# Mutating a nanobody against ThiS

The target was the ThiS protein.

Target sequence: MNLKINGNQIEVPASVKTVAELLTHLELDNRIVVVERNKDILQKDDHTDTSVFDGDQIEIVTFVGGG

Starting nanobody, numbered sequentially along the chain: QVQLVESGGGLVQAGGSLRLSCAASGRTFSILLEGWFRQAQGKEREFVATISALYGETYYTNSVKGRFTISRDDATNTVYLQMNSLKPEDTAIYYCAAATLDRDEDTDTSTIEKYWGQGTQVTVSS

Co-folded model of the target and the binder:
């Protein structure tokens, strides 16, 4: 499926179903991030229960350089 | 859009403590993450600590874990770095940073912006 992540079109495996799984795929699962999906800023506890779908607009806020 | 001003730097003996402050002003409601970075003379800027303004979670680089504590005062939009058990290798200019999520009103799109303070010197002597 294709997502728009931080303004870029990114193809991710169909096995990625949730925001938490997306963060793991991007190697961000052990970092402090804030996720906005389709203009909704998610609570941290919602990452595991929030699905991602083809064409979703996702902003992942984190610091460059390990942050 | 967002202005960051650091304070609290200075000269301290090894084993001592300092508390840095970072006051944010401007469009502070859009700040989602805040943090501290440092740059020693002749080296690249490196990550020290971050705090989520939204969740209150913290994350530290390994060399400062257990010695440094980042915290935030929501009422004043001020972030602190409590630095304990300071070592000469902690000597650097310390920069406050903020990451915002800004919405474009015309296109209903969001952009991530990052802001930096001007830095405060921390010097740890033996």
């Amino acid at each position: 499926m294709n997502l728009k992540i931080n303004g870029n079109q990114i193809e991710v495996p169909a096995s990625v179903k949730t925001v938490a799984e997306l963060l793991t795929h991007l190697e961000l699962d052990n970092r402090i991030v804030v996720v906005e999906r389709n203009k909704d800023i998610l609570q941290k506890d919602d990452h595991t229960d929030t699905s991602v779908f083809d064409g979703d607009q996702i902003e992942i806020v984190t610091f460059v350089g390990g942050g | 859009q967002v202005q960051l001003v650091e304070s609290g730097g200075g000269l301290v003996q090894a084993g001592g403590s300092l508390r840095l402050s970072c006051a944010a002003s401007g469009r502070t409601f859009s700040i989602l993450l805040e943090g501290w970075f440092r740059q020693a003379q002749g080296k690249e800027r490196e990550f020290v600590a971050t705090i989520s303004a939204l969740y209150g979670e913290t994350y530290y680089t390994n060399s400062v874990k257990g010695r440094f504590t980042i915290s935030r005062d929501d009422a004043t939009n001020t972030v602190y770095l409590q630095m304990n058990s300071l070592k000469p290798e902690d000597t650097a200019i310390y920069y406050c940073a903020a990451a915002t999520l800004d919405r474009d009103e015309d296109t209903d799109t969001s952009t991530i912006e990052k802001y930096w303070g001007q830095g405060t010197q921390v010097t740890v002597s033996s």

Every structure and binding outcome described here was computed rather than measured.

## 1. Position 114

Changing lysine 114 to glutamate in CDR3 left the rank about the same. Lysine had hydrogen-bonded to the backbone of target Thr62, whereas glutamate bonded to the backbone of Val64 and lay against Phe63. One backbone bond seemed to stand in for another, and the starting design remained the incumbent.

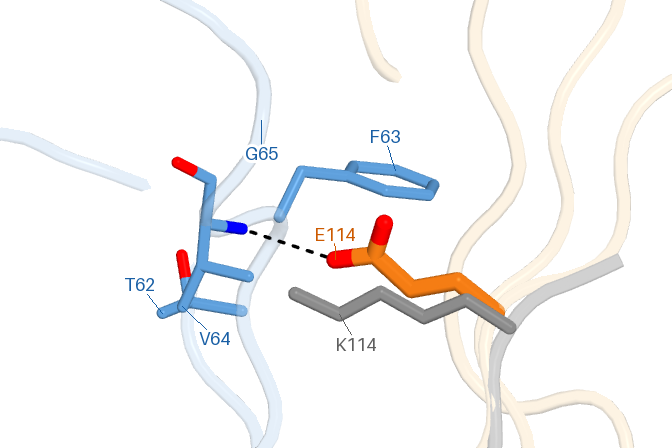
Lysine 114 to glutamate near target Thr62, Phe63, Val64 and Gly65, with the old side chain gray, the new one orange and target residues blue. Here and below, any dashes link polar atoms that lie close in one sampled model; the text counts only contacts that most of the models share.

## 2. Positions 55 and 114

Tyrosine 55 to phenylalanine in CDR2, together with lysine 114 to glutamate, was predicted to improve binding. The pose shifted. Without its hydroxyl, residue 55 lost a hydrogen bond to the backbone of target Leu42 and moved from Val34, Gln43 and Lys44 to Ile41, Leu42 and Gln43. Glu114 bonded to the target backbone at Val64 and Gly65. Binder Leu33 and Phe47 gained contact with target Ile32, though binder Glu57 lost its salt bridge to Lys44.

Since Glu114 alone had been neutral, the gain probably required Phe55, perhaps through the new pose. Both mutations were carried forward.

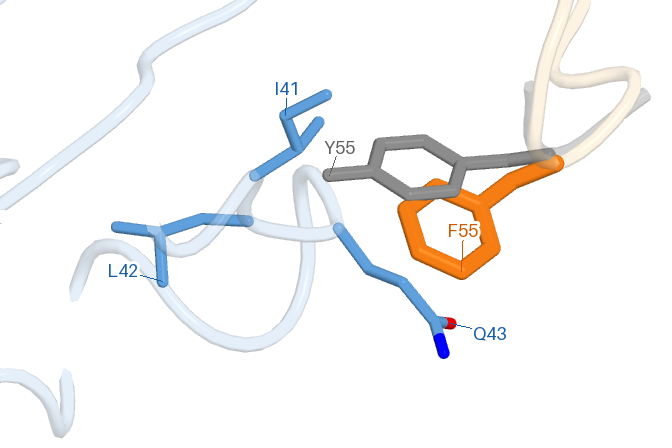
Tyrosine 55 to phenylalanine beside target Ile41, Leu42 and Gln43, with the old binder laid onto the new pose.

## 3. Positions 33 and 112

A mutant combining leucine 33 to methionine in CDR1 and isoleucine 112 to valine in CDR3 scored far below the incumbent. Methionine kept target Ile32 and Phe63 but exchanged Val34 for Val33 and Thr62, while Val112 still touched Val61. Binder Phe47 and Thr50 both left target Ile32, suggesting looser hydrophobic packing, though neither mutation could be singled out.

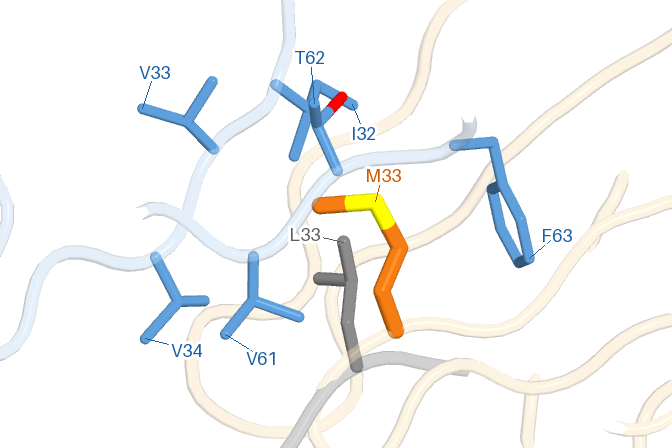
Leucine 33 to methionine among target Ile32, Val33, Val34, Val61, Thr62 and Phe63.

## 4. Position 34

With glutamate 34 to isoleucine, at the end of CDR1, the design ranked better and became the incumbent. Both side chains only grazed target Phe63, so the contacts did not explain the gain. Removing a charge near a hydrophobic surface may have helped, as may isoleucine's preference for β-strands.

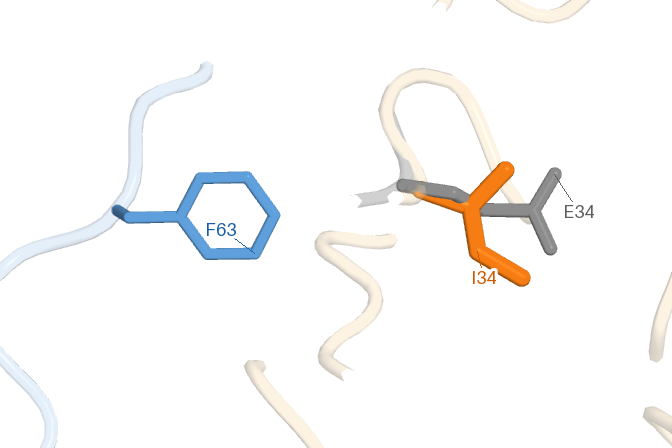
Glutamate 34 to isoleucine near target Phe63.

## 5. Positions 97 and 110

Alanine 97 to phenylalanine and serine 110 to asparagine, both in CDR3, were predicted to impair binding severely. Ala97 had rested against target Phe63, and Ser110 had hydrogen-bonded to target Glu59. The mutant could not be placed reliably on the target. A large ring might have crowded Phe63, but this remained a guess.

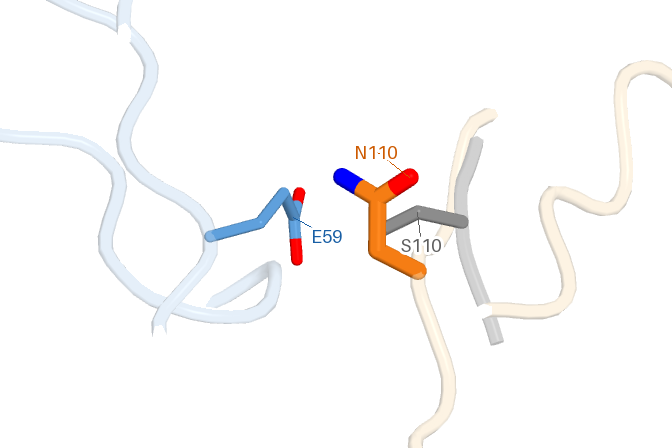
Serine 110 to asparagine near target Glu59, with the mutant laid onto the earlier design's pose.

## 6. Positions 59 and 112

Pairing tyrosine 59 to histidine in CDR2 with isoleucine 112 to valine gave a mutant that ranked worse. Histidine retained target Ile32 but lost Lys44, and valine retained Val61 but lost Asn6. Both replacements were smaller, and either loss of reach could have mattered.

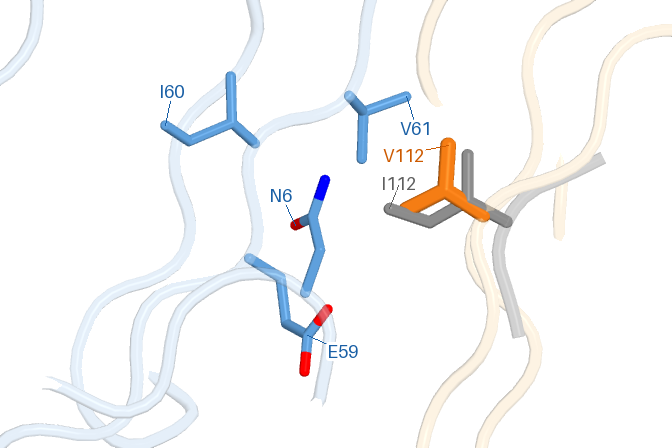
Isoleucine 112 to valine near target Asn6, Glu59, Ile60 and Val61.

## 7. Positions 33 and 101

Leucine 33 to glutamate, with leucine 101 to isoleucine in CDR3, scored far below the incumbent. Glu33 formed a salt bridge with target Lys44 but put a charge against hydrophobic Ile32, Val34 and Phe63, probably at a cost in desolvation. Ile101 kept target Glu59 while losing Glu36 and Val61. Binder Glu57 also came close to the like-charged target Asp45.

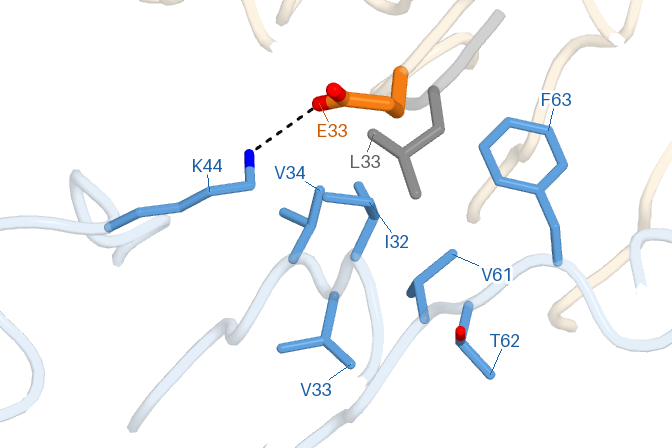
Leucine 33 to glutamate with target Ile32, Val34, Lys44 and Phe63 among the surrounding residues.

## 8. Position 52

Serine 52 to valine in CDR2 made no clear difference to predicted binding. Valine settled against target Val34, which serine had only brushed, but binder Glu57 lost contact with target Lys44. The effects may have cancelled, and serine stayed.

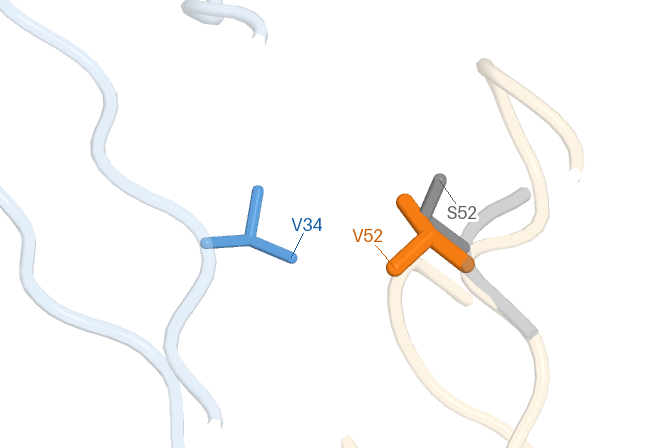
Serine 52 to valine beside target Val34.

## 9. Positions 32 and 55

The mutant carrying leucine 32 to arginine in CDR1 and phenylalanine 55 to tyrosine scored above the incumbent. Arginine preserved leucine's packing on target Val34, Ile41 and Val61 and added a salt bridge to Glu36. Its long aliphatic stem and charged tip seemed well suited to a hydrophobic patch bordered by an acid.

The restored Tyr55 kept the contacts of phenylalanine and hydrogen-bonded to the backbone of target Ile41, a different partner from its original Leu42. Binder Asp108 also gained a salt bridge and a backbone hydrogen bond with target Lys4. The credit could not be divided, and both mutations entered the incumbent.

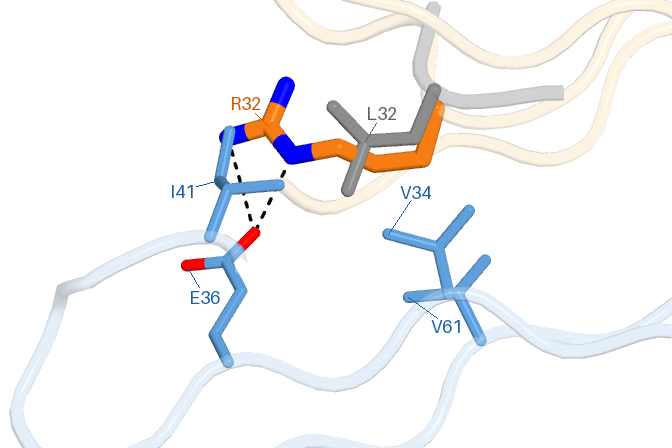
Leucine 32 to arginine beside target Val34, Glu36, Ile41 and Val61.

## 10. Position 107

After threonine 107 to aspartate in CDR3, the design ranked about level with the incumbent. Neither residue made lasting contact with the target. Neighbouring binder Asp108 lost its salt bridge to target Lys4, which suggested that this bridge was dispensable. The mutation was not kept.

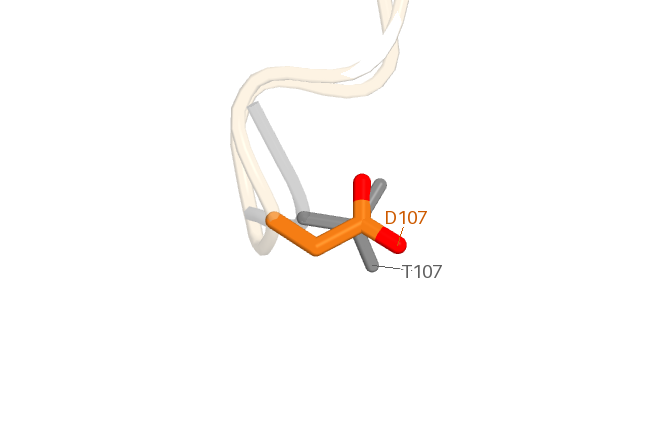
Threonine 107 to aspartate, with no target residue close enough to be drawn.

## 11. Positions 52 and 110

Serine 52 to valine plus serine 110 to proline left predicted binding essentially unchanged. Valine again met target Val34. Proline gave up serine's hydrogen bond to target Glu59 but lay against Asn6, Gly7 and Glu59, so packing may have compensated. The incumbent stood.

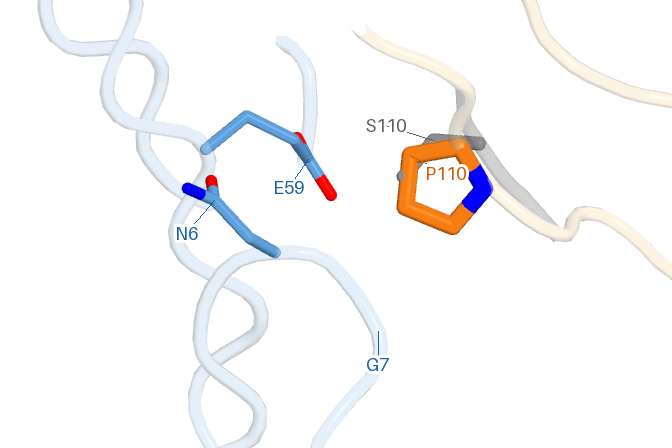
Serine 110 to proline near target Asn6, Gly7 and Glu59.

## 12. Positions 32 and 57

Arginine 32 to asparagine, combined with glutamate 57 to aspartate in CDR2, ranked far worse. The short, neutral asparagine kept target Val34 and Val61 but lost Ile41 and the Glu36 salt bridge. Asp57 preserved a hydrogen bond to the backbone of target Lys44 but no longer touched Gln43. Shortening either side chain could have contributed.

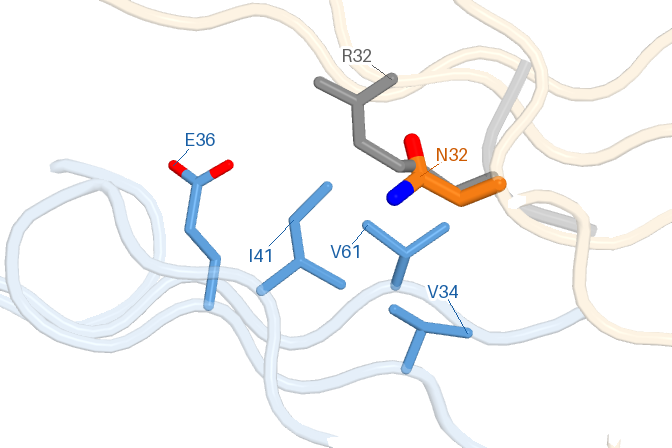
Arginine 32 to asparagine near target Val34, Glu36, Ile41 and Val61.

## 13. Positions 50 and 101

Together, threonine 50 to asparagine in CDR2 and leucine 101 to tyrosine were predicted to impair binding. The more polar asparagine hardly reached target Ile32, against which threonine had packed. Tyr101 added target Val61 to its contacts with Glu36 and Glu59, but binder Arg103 lost its salt bridge to Glu59. The larger ring may have disturbed its CDR3 neighbours.

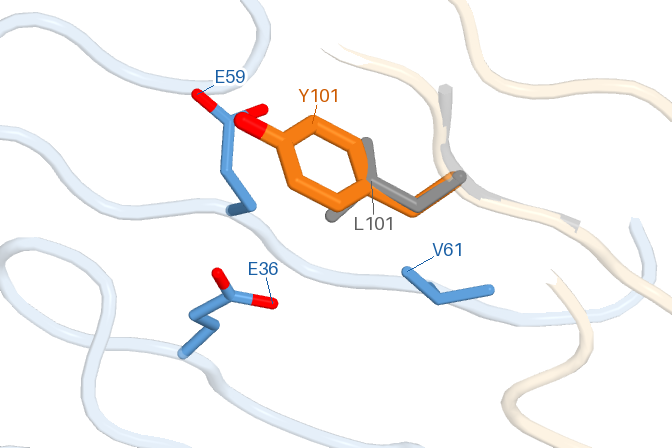
Leucine 101 to tyrosine beside target Glu36, Glu59 and Val61.

## 14. Positions 32 and 59

Arginine 32 to tryptophan and tyrosine 59 to tryptophan produced a mutant that scored below the incumbent. Trp32 covered target Val34, Ile41 and Val61 and touched Glu36, but could not form a salt bridge. Trp59 kept tyrosine's partners, target Ile32 and Lys44. Bulk appeared a poor substitute for the charge at binder position 32, although that mutation was not tested alone.

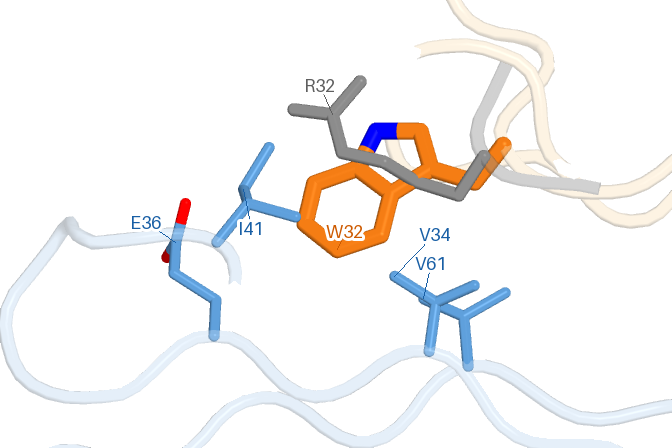
Arginine 32 to tryptophan among target Val34, Glu36, Ile41 and Val61.

## 15. Positions 33 and 100

With leucine 33 to tyrosine and, in CDR3, threonine 100 to aspartate, the design ranked far worse. Leu33 had sat against target Ile32, Val34 and Phe63, while Thr100 had only skimmed Val61. No dependable pose emerged, so crowding by the ring and an unfavourable new charge both remained conjectures.

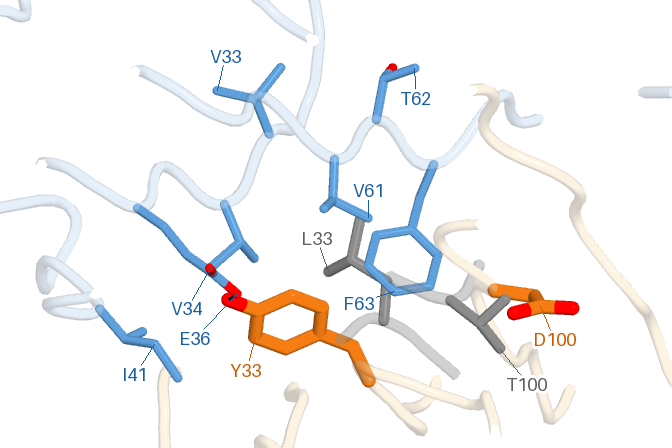
Leucine 33 to tyrosine and threonine 100 to aspartate, with target residues including Val34, Glu36, Val61 and Phe63.

## 16. Positions 32 and 99

Predicted binding was impaired by arginine 32 to proline with alanine 99 to valine in CDR3. Like asparagine, proline kept target Val34 and Val61 but lost Ile41 and the Glu36 salt bridge. Val99 touched target Val61 as well as Phe63, while binder Ile112 lost Val61, perhaps displaced by the added bulk.

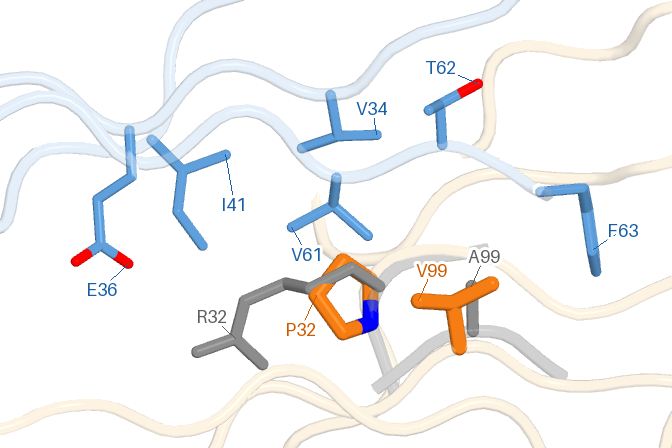
Arginine 32 to proline and alanine 99 to valine, with target residues including Val34, Glu36, Val61 and Phe63.

## 17. Positions 33 and 98

Leucine 33 to isoleucine, alongside alanine 98 to methionine in CDR3, scored far below the incumbent. Ile33 added target Val33 and Val61 to leucine's contacts, and residue 98 remained at the fringe of Phe63. However, binder Arg32 lost target Val34, Ile41 and its salt bridge to Glu36. Either mutation might have repositioned CDR1 at the expense of that arginine.

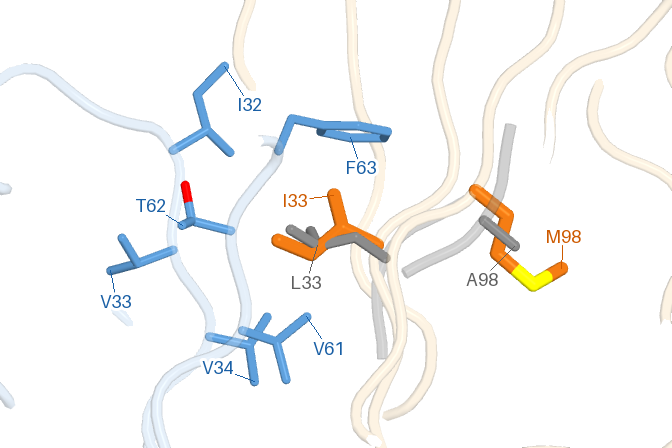
Leucine 33 to isoleucine among target Ile32, Val33, Val34, Val61, Thr62 and Phe63.

## 18. Position 99

Alanine 99 to glutamine ranked worse. Alanine had touched only target Phe63, whereas glutamine also reached Val61 and Thr62 and hydrogen-bonded to the Thr62 backbone. These extra contacts did not account for the decline. Taken with the valine mutant, the result suggested a site best suited to a small side chain.

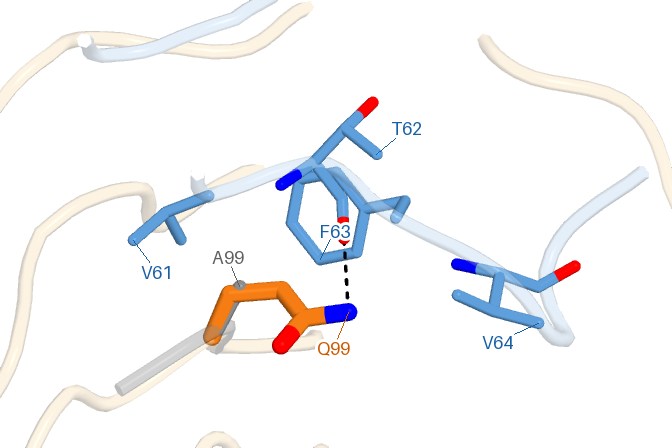
Alanine 99 to glutamine beside target Val61, Thr62, Phe63 and Val64.

## 19. Position 100

On its own, threonine 100 to tyrosine was predicted to impair binding. Both residues made only marginal contact with target Val61, but neighbouring binder Leu101 lost target Glu36. This hinted at an indirect effect on the shape of CDR3.

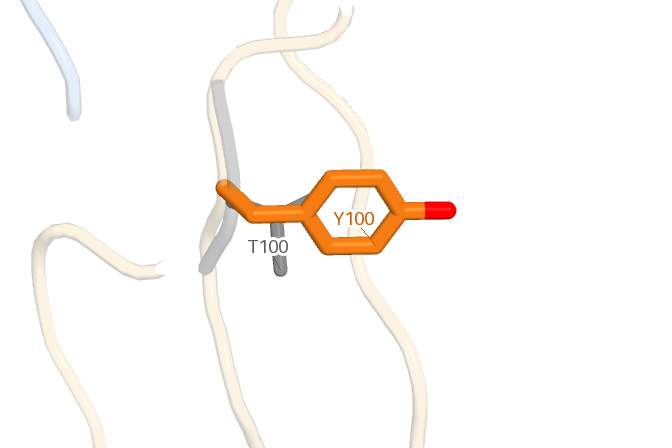
Threonine 100 to tyrosine, with no target residue close enough to be drawn.

## The best design and what the predictions favor

The best design was mutant 9, which ranked far better than the start and had a confidently predicted interface. It carried leucine 32 to arginine, glutamate 34 to isoleucine and lysine 114 to glutamate, with position 55 back at tyrosine.

Final sequence: QVQLVESGGGLVQAGGSLRLSCAASGRTFSIRLIGWFRQAQGKEREFVATISALYGETYYTNSVKGRFTISRDDATNTVYLQMNSLKPEDTAIYYCAAATLDRDEDTDTSTIEEYWGQGTQVTVSS

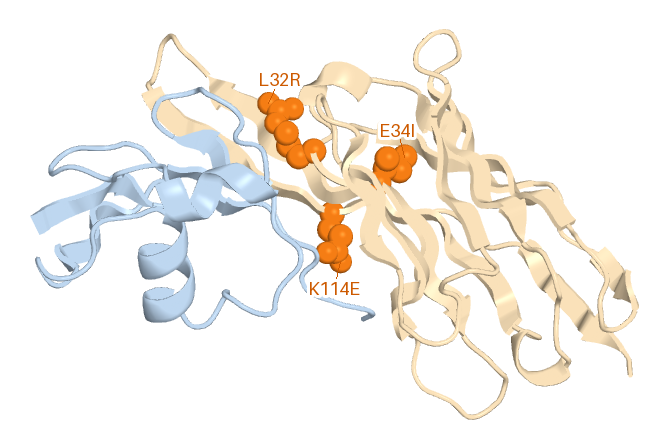
The final complex, with the target pale blue, the binder pale orange and side chains that differ from the start shown as orange spheres.

The predictions favored close hydrophobic packing on target Ile32, Val34, Ile41, Val61 and Phe63. Binder Leu33 lay at the centre, and every mutant replacing it ranked far worse, though each carried a second mutation. Binder Phe47, Thr50 and Tyr59 covered target Ile32, Ile112 covered Val61, and Phe37 and the small Ala97 and Ala99 met Phe63. Isoleucine was preferred to glutamate at binder position 34.

Around this patch, the models favored a long, positive side chain at binder position 32, able to cross the hydrophobic surface and reach target Glu36. Binder Arg103 paired with target Glu36 and Glu59, with Leu101 packed alongside. An aromatic residue at binder position 55 suited target Ile41 to Gln43, while binder Glu57 and Glu114 bonded to the target backbone. Binder positions 52, 107 and 110 tolerated some change.

The predictions argued against enlarging binder positions 99 and 100 and, less directly, against bulk at 97, charge at 33 and shorter side chains at 32, 57, 59 or 112. They gave little support to adding contacts at the cost of those already in place.